The binder covers a mixed surface on a ComF family protein from Lachnospira. Helices in the target present aromatic rings flanked by charged side chains, and neighbouring loops add a threonine-rich stretch and a phenylalanine at the end of the chain. All structures and binding effects described here are computed, not measured.

Target sequence: MLKTKKNMLIRDKFLEGLVDIFYPPACPICLRPRPIVEGRRENICKICRKKAPYITGPSCFKCGKPLDNTDSEFCKDCLENPHVFKKSMAVFEYTDSVSKSIYEFKYYNKREFGKVFASELVLRLEDEIRKFDPDVIVPVPISKERRKFRGFNQAEILAKNMAKGLNIPYDENLIYRVKNTIPMKKLSNTNRIKNLENAFQVSRNVVRYNKVIVVDDIYTTGATLDAITKELKRFKDLEVVGIVICVGQGF

Starting binder, a helical minibinder of 87 residues: MTVEEVFEFFKDELEEKFEQGLFSDDYEERKKQAKKLYKKEVKLLKSIMKVTKEDVKEFKKIFFKLYDEMSKEYEKFLEELEKEEKK

Modelled complex:
């Protein structure tokens, strides 16, 4: 009647092994199959790890962008444009190689890249995440139209896998993208551009949290993170930390 | 995957950048920003697939056609915001 846990685990391990043999996971940077080293498959191959644009030098205390020198604690953008979130952190600087990987993650249904990127985020940022002591990890939502076009929300895959790797609660229902009441997208793009600050809605779950991690793929201006933070703070004075794969310069 | 399908992904990216508030309120600066973005996006396009000179020419046409449409709608938004501030 009931299968034993032992039998379920054996079957699951066997099936996982077959998938790896026929569909080996790829390095998100070079797209070649990831090598197995000492019985373990690496997330990012050794060559790409040496070449990848990890943020290793001084970085902005607010948004994580690399700094040209150590005379300032903040980048020019954060000095000129105050942000309501506590801080944002990234692992990579946005470069041609990372932009290609993120593009494939978004549009080529490369969901496995999300697991790899989440593993890198955990590996690099765990100490800072633990220092923040978050109650919850949540994804930045995308519109229903964009979800339909892309097939999934990249931030959900990142946030869910980070939460699993850190053993921190995940809540996909804390933040919603507001539904448009105007059905014709091309005629009503003005409403979509109008104001990011009205683009998000927060659920009742907000009463349970004081320290929230918000996950997205890329940070550029911080406008999205600000909009979400402002909406959360309408209900409760909580702290928000953003976590992204990479930080870009906009233009 | 076809060239046309890939162009739709880049159109989605451009729309998202407008939604994220990445473009300037100033028309001339926004135009400069679009030119800079185009250079980055064509480089990305070439890195993800093989494209002909004709494909790149078509991509440029599609990119700036969509930019012009989004920029015109952004101008309408700025005009509406200015009217609300005068009230």
């Amino acid at each position: 009647m009931l299968k034993t846990k032992k039998n379920m685990l054996i079957r699951d391990k066997f099936l996982e092994g077959l998938v790896d043999i026929f569909y080996p996971p790829a390095c998100p940077i070079c797209l070649r199959p990831r090598p197995i080293v000492e019985g373990r498959r690496e997330n990012i191959c050794k060559i790409c790890r040496k070449k990848a644009p990890y943020i290793t030098g001084p970085s902005c205390f607010k948004c994580g962008k690399p700094l040209d020198n150590t005379d300032s604690e903040f980048c020019k953008d954060c000095l000129e444009n105050p942000h309501v979130f506590k801080k944002s952190m990234a692992v990579f600087e946005y470069t041609d190689s990372v932009s290609k990987s993120i593009y494939e993650f978004k549009y080529y249904n490369k969901r496995e890249f999300g697991k790899v990127f989440a593993s890198e985020l955990v590996l690099r940022l765990e100490d800072e995440i633990r220092k923040f002591d978050p109650d919850v990890i949540v994804p930045v939502p995308i519109s229903k139209e964009r979800r339909k076009f892309r097939g999934f929300n990249q931030a959900e895959i990142l946030a869910k896998n980070m939460a699993k790797g850190l053993n921190i609660p995940y809540d996909e229902n804390l933040i919603y993208r507001v539904k448009n009441t105007i059905p014709m997208k091309k005629l009503s793009n003005t409403n979509r551009i109008k104001n990011l600050e009205n683009a998000f809605q927060v659920s009742r779950n907000v009463v349970r949290y004081n320290k929230v991690i918000v996950v997205d793929d890329i940070y550029t201006t911080g406008a999205t993170l600000d909009a979400i933070t402002k909406e959360l703070k309408r209900f409760k004075d909580l702290e928000v930390v953003g976590i992204v794969i990479c930080v870009g310069q906009g233009f | 995957m076809t060239v046309e399908e890939v162009f739709e992904f880049f159109k989605d990216e451009l729309e998202e950048k407008f939604e994220q508030g990445l473009f300037s309120d100033d028309y001339e600066e926004r135009k400069k920003q679009a030119k800079k973005l185009y250079k980055k996006e064509v480089k990305l396009l070439k890195s993800i697939m093989k494209v002909t000179k004709e494909d790149v020419k078509e991509f440029k046409k599609i990119f700036f056609k969509l930019y012009d449409e989004m920029s015109k709608e952004y101008e309408k938004f700025l005009e509406e915001l200015e009217k609300e501030e005068k009230k």

At the outset, the binder's first helix lies against the target's Tyr103, Tyr107, Tyr108 and Phe149, with acidic side chains reaching Arg146 and Arg150. The following loop and the second helix surround the target's Phe251, and that helix continues past the target's Asp96, Lys100 and Tyr103. Each candidate is made from the best design so far and compared with it.

## Candidate 1: Thr2→Asn

The likely effect of Thr2→Asn is that binding gets neither stronger nor weaker. This position opens the binder's first helix, and neither side chain makes lasting contact with the target, so exchanging one small polar group for another probably has little to disturb. Thr2 stays.

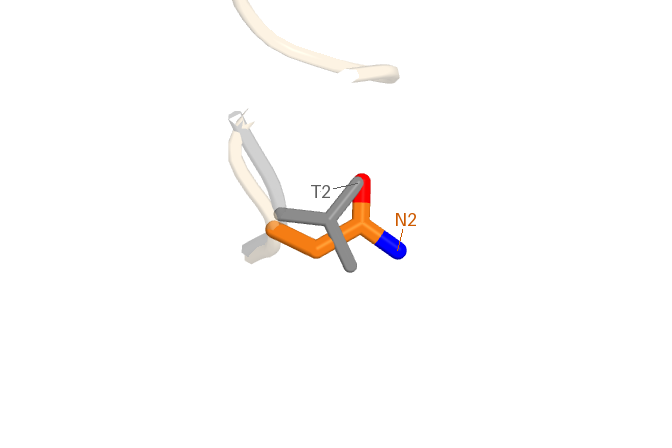
Thr2→Asn, with no target residue near enough to draw; close-ups show the old side chain in gray, the new one in orange and target residues in blue. Here and below, any dashes link polar atoms that lie close in one sampled model; the text goes by what most predictions agree on, which may be fewer bonds.

## Candidate 2: Asp12→Arg and Phe23→Gln

Compared with the best design so far, the binder carrying Asp12→Arg and Phe23→Gln shows a large loss of predicted affinity. Asp12, in the first helix, hydrogen-bonds to the target's Tyr107 and forms salt bridges with Arg146 and Arg150, while the binder's loop residue Phe23 rests on the target's Phe251.

The candidate has no reliable modelled placement, so its new contacts are unknown. Putting a positive charge beside arginines and replacing a ring with an amide could both be costly, but their effects cannot be separated here. Neither change is kept.

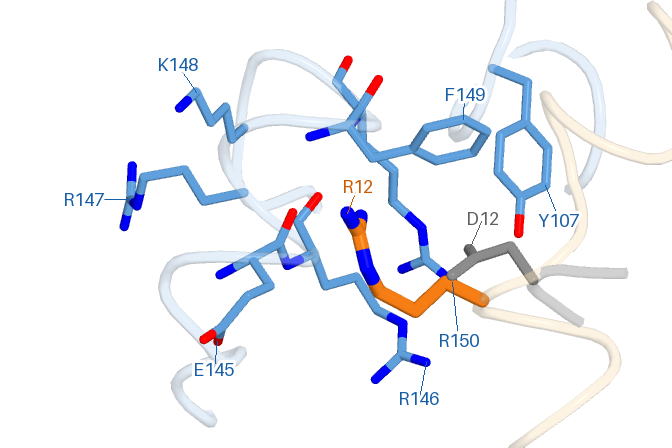
Asp12→Arg, laid onto the earlier design's pose, with the target's Tyr107, Arg146, Phe149 and Arg150.

## Candidate 3: Glu5→Ile

Glu5→Ile is predicted to improve binding. The glutamate, in the first helix, has no stable partner, whereas isoleucine lies against the target's Tyr108. A hydrophobic side chain plausibly suits this aromatic patch better than a carboxylate does.

The whole binder also shifts. Its Met1 and Phe9 leave the target's Tyr108, and Phe9 leaves Phe149. In exchange, the binder's Glu15 pairs with the target's Arg146, its Lys17 meets Phe251, and its Gln20 hydrogen-bonds to Thr220, so some of the benefit may come from the new seating. Ile5 is carried forward.

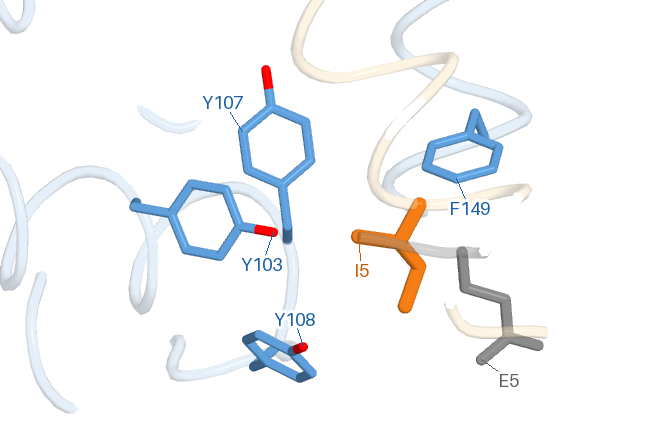
Glu5→Ile with the target's Tyr103, Tyr107, Tyr108 and Phe149.

## Candidate 4: Glu4→Met and Glu8→Phe

The likely effect of Glu4→Met together with Glu8→Phe is that binding gets much weaker. In the first helix, Glu4 only grazes the target's Phe149, while Glu8 leans on that ring and sits near the like-charged target residue Glu145.

Greasier side chains might seem suited to a phenylalanine, yet the candidate finds no dependable position on the target. The earlier contacts do not explain this, and neither change can be blamed individually. Both are dropped.

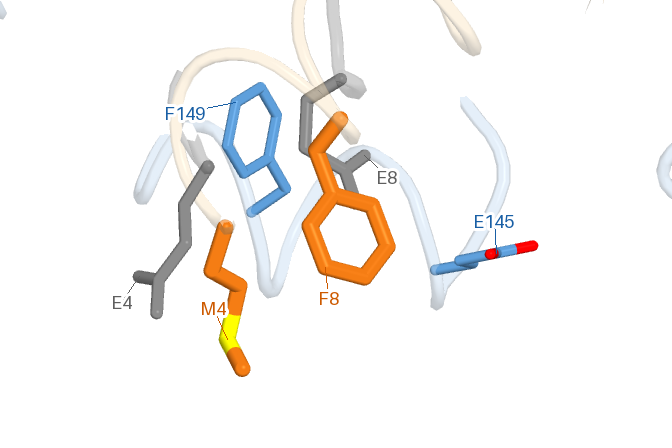
Glu4→Met and Glu8→Phe with the target's Glu145 and Phe149.

## Candidate 5: Asp12→Ile

Relative to the best design so far, the binder carrying Asp12→Ile shows a loss of predicted affinity. Isoleucine touches the target's Tyr107, Arg146 and Phe149, but it cannot reproduce the aspartate's hydrogen bond to Tyr107 or its salt bridges with Arg146 and Arg150.

The binder's Glu13 picks up a hydrogen bond to Tyr107, and its Glu16 pairs with the target's Lys106 and Arg146, apparently without making up the difference. Together with the arginine candidate, this suggests that the site favors a negative charge. Asp12 stays.

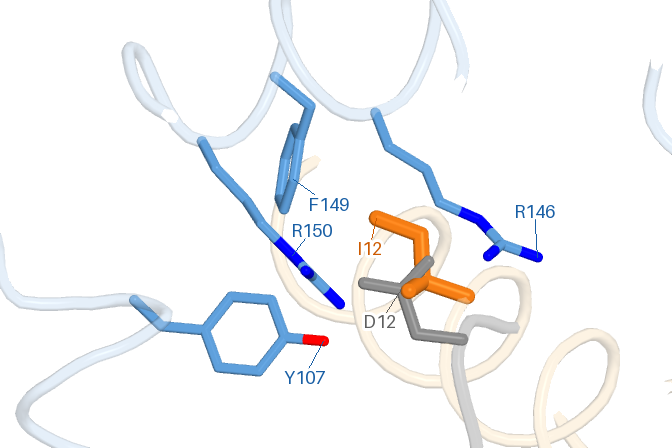
Asp12→Ile with the target's Tyr107, Arg146, Phe149 and Arg150.

## Candidate 6: Lys11→Leu

Lys11→Leu is predicted to weaken binding greatly. The lysine, in the first helix, forms a salt bridge with the target's Glu145, and leucine holds on to nothing in its place.

The binder shifts, and its Met1 and Phe9 regain their starting contacts. Its Glu15 loses the target's Arg146, and its Gln20 loses hydrogen bonds to Thr220 and Thr221. The salt bridge may therefore help set the position of the whole helix. Lys11 is retained.

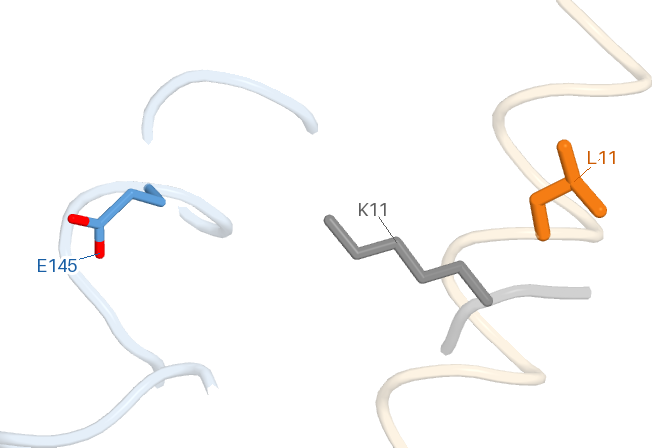
Lys11→Leu with the target's Glu145.

## Candidate 7: Gln20→Leu

The likely effect of Gln20→Leu is that binding gets far weaker. From the end of the first helix, glutamine hydrogen-bonds to the target's Thr220, Thr221 and Thr224, and a backbone hydrogen bond also links it to Thr221.

Leucine is similar in size, but its side chain can neither donate nor accept hydrogen bonds. No trustworthy arrangement of the complex emerges, plausibly because this hydroxyl-rich site needs a polar partner. Gln20 stays.

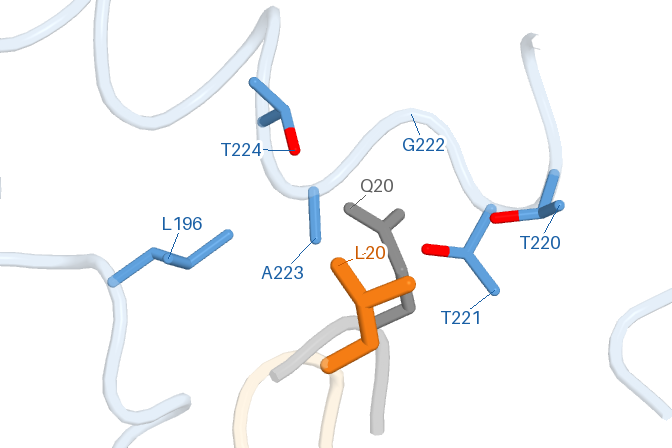
Gln20→Leu with the target's Leu196, Thr220, Thr221 and Thr224.

## Candidate 8: Phe23→Val

Against the best design so far, the binder carrying Phe23→Val shows a loss of predicted affinity. Both side chains reach from the binder's loop to the target's Phe251, but valine is smaller and probably covers the ring less well. A new salt bridge between the binder's Asp25 and the target's Arg192 does not appear to compensate, and Phe23 is kept.

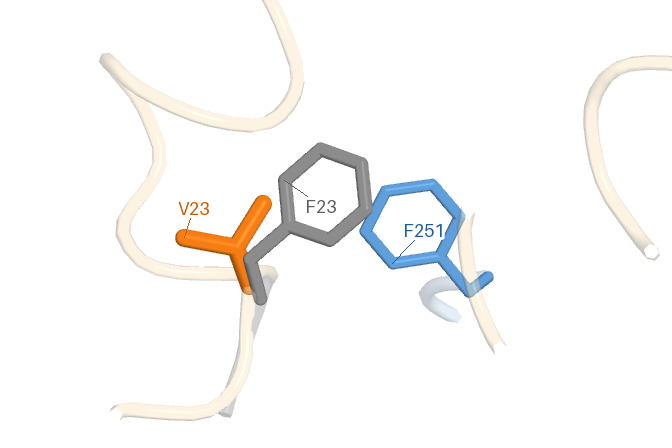
Phe23→Val with the target's Phe251.

## Candidate 9: Ile5→Leu

Ile5→Leu is expected to have essentially no effect on binding. Leucine keeps the contact with the target's Tyr108 and also reaches Tyr107 and Phe149, while the binder's Ile48 now meets Tyr108. The additional contacts bring no clear advantage, which suggests that hydrophobic character matters more here than the exact branching. Ile5 remains.

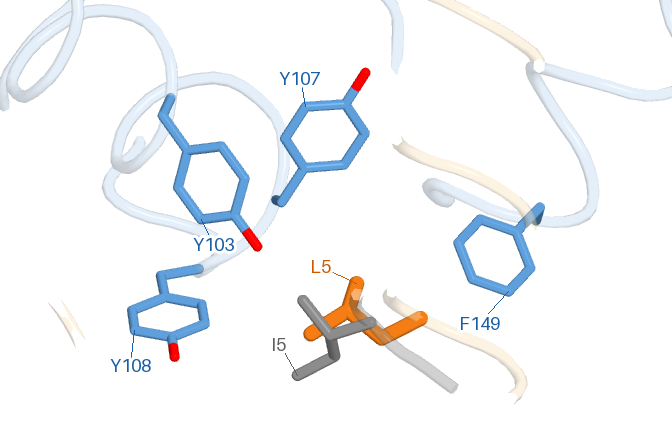
Ile5→Leu with the target's Tyr103, Tyr107, Tyr108 and Phe149.

## Candidate 10: Phe23→Trp

The likely effect of Phe23→Trp is that binding gets weaker. Tryptophan still touches the target's Phe251, but the binder moves. Its Met1 and Phe9 recover their starting contacts, while its Glu15, Lys17 and Gln20 lose their links to the target's Arg146, Phe251 and Thr220, respectively.

The larger ring may not fit without displacing the binder. Since valine also does worse, phenylalanine seems about the size this spot accommodates, and it stays.

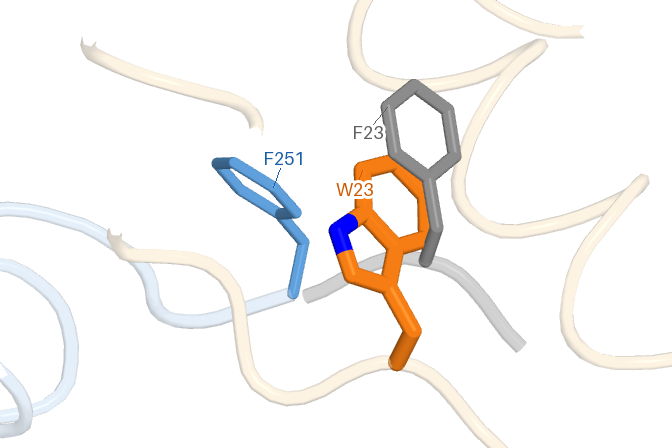
Phe23→Trp with the target's Phe251.

## Candidate 11: Leu44→Val

In comparison to the best design so far, the binder carrying Leu44→Val shows lower predicted affinity. Leucine, in the second helix, rests on the target's Lys100 and Tyr103, whereas the shorter valine reaches only Tyr103.

Lost reach is a plausible cause, and valine is also less suited to a helix. New contacts from the binder's Asp25 to the target's Arg192 and from its Ile48 to Tyr108 do not seem to offset the cost. Leu44 is retained.

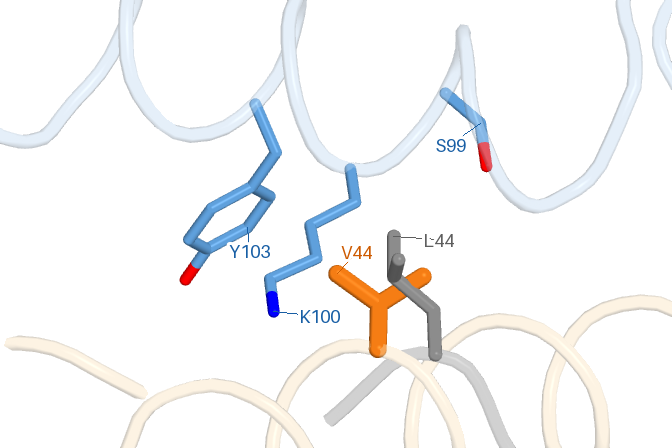
Leu44→Val with the target's Ser99, Lys100 and Tyr103.

## Candidate 12: Glu8→Gln

Glu8→Gln is predicted to improve binding. Glutamine keeps nearly the same shape and still lies on the target's Phe149, but it carries no negative charge to oppose the target's Glu145. Relief of that repulsion is the likely explanation.

The earlier candidate with phenylalanine here also removed the charge, but it added bulk and altered the binder's Glu4 as well, so it does not test charge alone. Gln8 is carried forward.

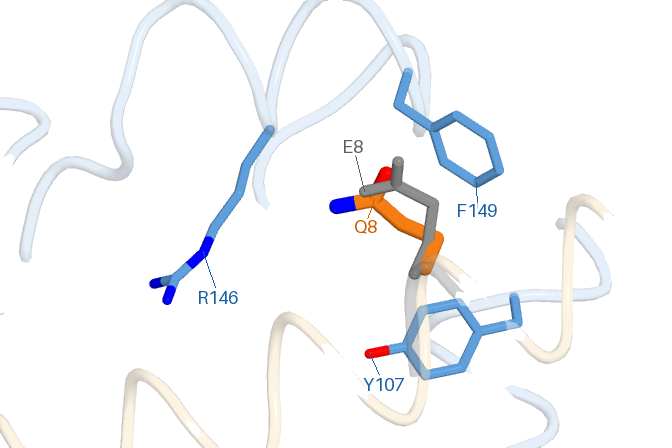
Glu8→Gln with the target's Tyr107, Arg146 and Phe149.

## Candidate 13: Glu16→Asp and Phe77→Tyr

The likely effect of Glu16→Asp together with Phe77→Tyr is that binding gets stronger. In the first helix, Glu16 only brushes the target's Arg146, while the shorter aspartate forms a salt bridge with it. The binder's Asp12 also gains a backbone hydrogen bond with that arginine.

In the third helix, Phe77 touches the target's Lys194. Tyrosine instead rests on the target's Ile193 and hydrogen-bonds to its backbone, an option the added hydroxyl provides. Either change could account for the gain, and both are carried forward.

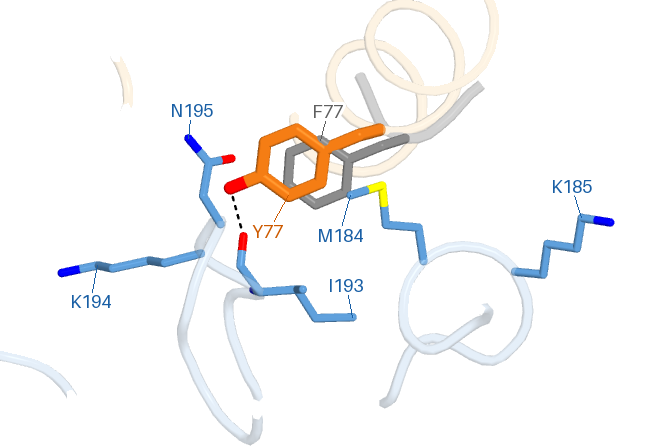
Phe77→Tyr with the target's Met184, Ile193, Lys194 and Asn195.

## Candidate 14: Tyr27→Pro

Compared with the best design so far, the binder carrying Tyr27→Pro shows no real change in predicted affinity. Neither residue engages the target, and the position lies at the start of the second helix, where proline is often tolerated. The hydrogen bond from the binder's Tyr77 to the target's Ile193 disappears without evident cost. Tyr27 stays.

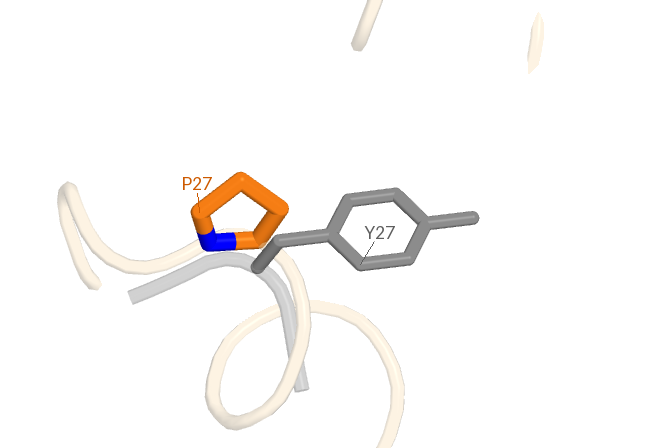
Tyr27→Pro, with no target residue near enough to draw.

## Candidate 15: Glu85→Lys

Glu85→Lys is predicted to leave binding about the same. Near the end of the third helix, neither side chain has a lasting target partner, which probably explains why reversing the charge matters so little. The binder's Tyr77 again loses its hydrogen bond to the target's Ile193, suggesting that this bond contributes little on its own. Glu85 is kept.

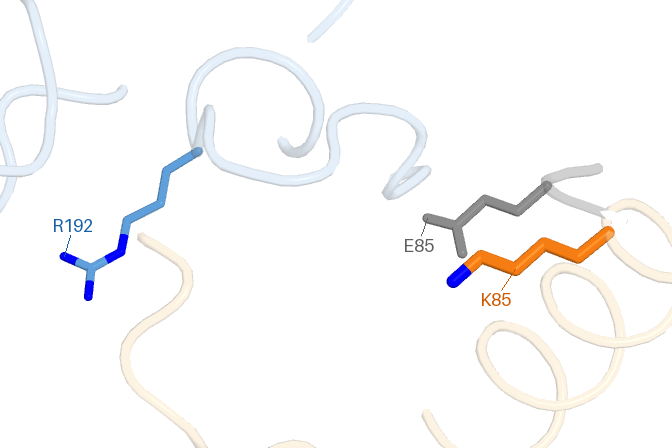
Glu85→Lys with the target's Arg192.

## The resulting design

The best design overall is candidate 13, which combines Glu5→Ile, Glu8→Gln, Glu16→Asp and Phe77→Tyr. It is predicted to bind far more strongly than the starting design, and its interface is modelled with confidence.

Final sequence: MTVEIVFQFFKDELEDKFEQGLFSDDYEERKKQAKKLYKKEVKLLKSIMKVTKEDVKEFKKIFFKLYDEMSKEYEKYLEELEKEEKK

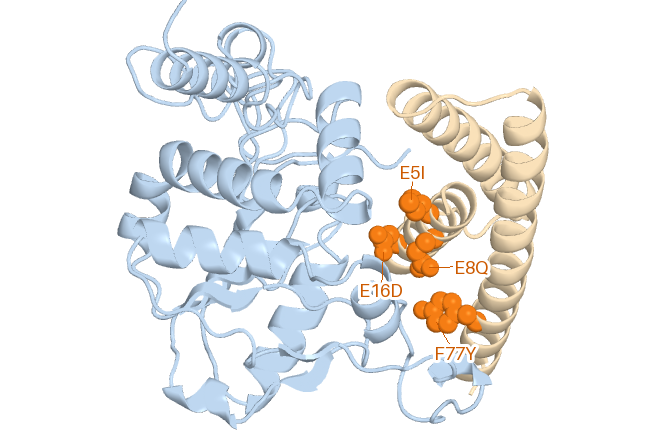
The whole final complex, with the target in pale blue, the binder in pale orange and the side chains that differ from the start as orange spheres.

## What this target wants

Along the first helix, the predictions favor matching each side chain to its local surroundings. That means isoleucine or leucine at binder position 5 against the target's Tyr108, and neutral glutamine at position 8 against Phe149. The binder's Lys11 complements the target's Glu145, its Asp12 engages Tyr107, Arg146 and Arg150, and its Gln20 supplies hydrogen bonds to Thr220, Thr221 and Thr224.

Elsewhere, they favor phenylalanine at binder position 23 against the target's Phe251, and a side chain with leucine's reach at position 44 across Lys100 and Tyr103. The binder's Asp16 and Tyr77 are supported only as a pair, while the changes tried at positions 2, 27 and 85 make little difference.

The predictions argue against hydrophobic replacements for the binder's Lys11, Asp12 or Gln20, against a negative charge at position 8, and against combining methionine at position 4 with phenylalanine at position 8. They also disfavor shrinking Leu44 or making Phe23 smaller or larger.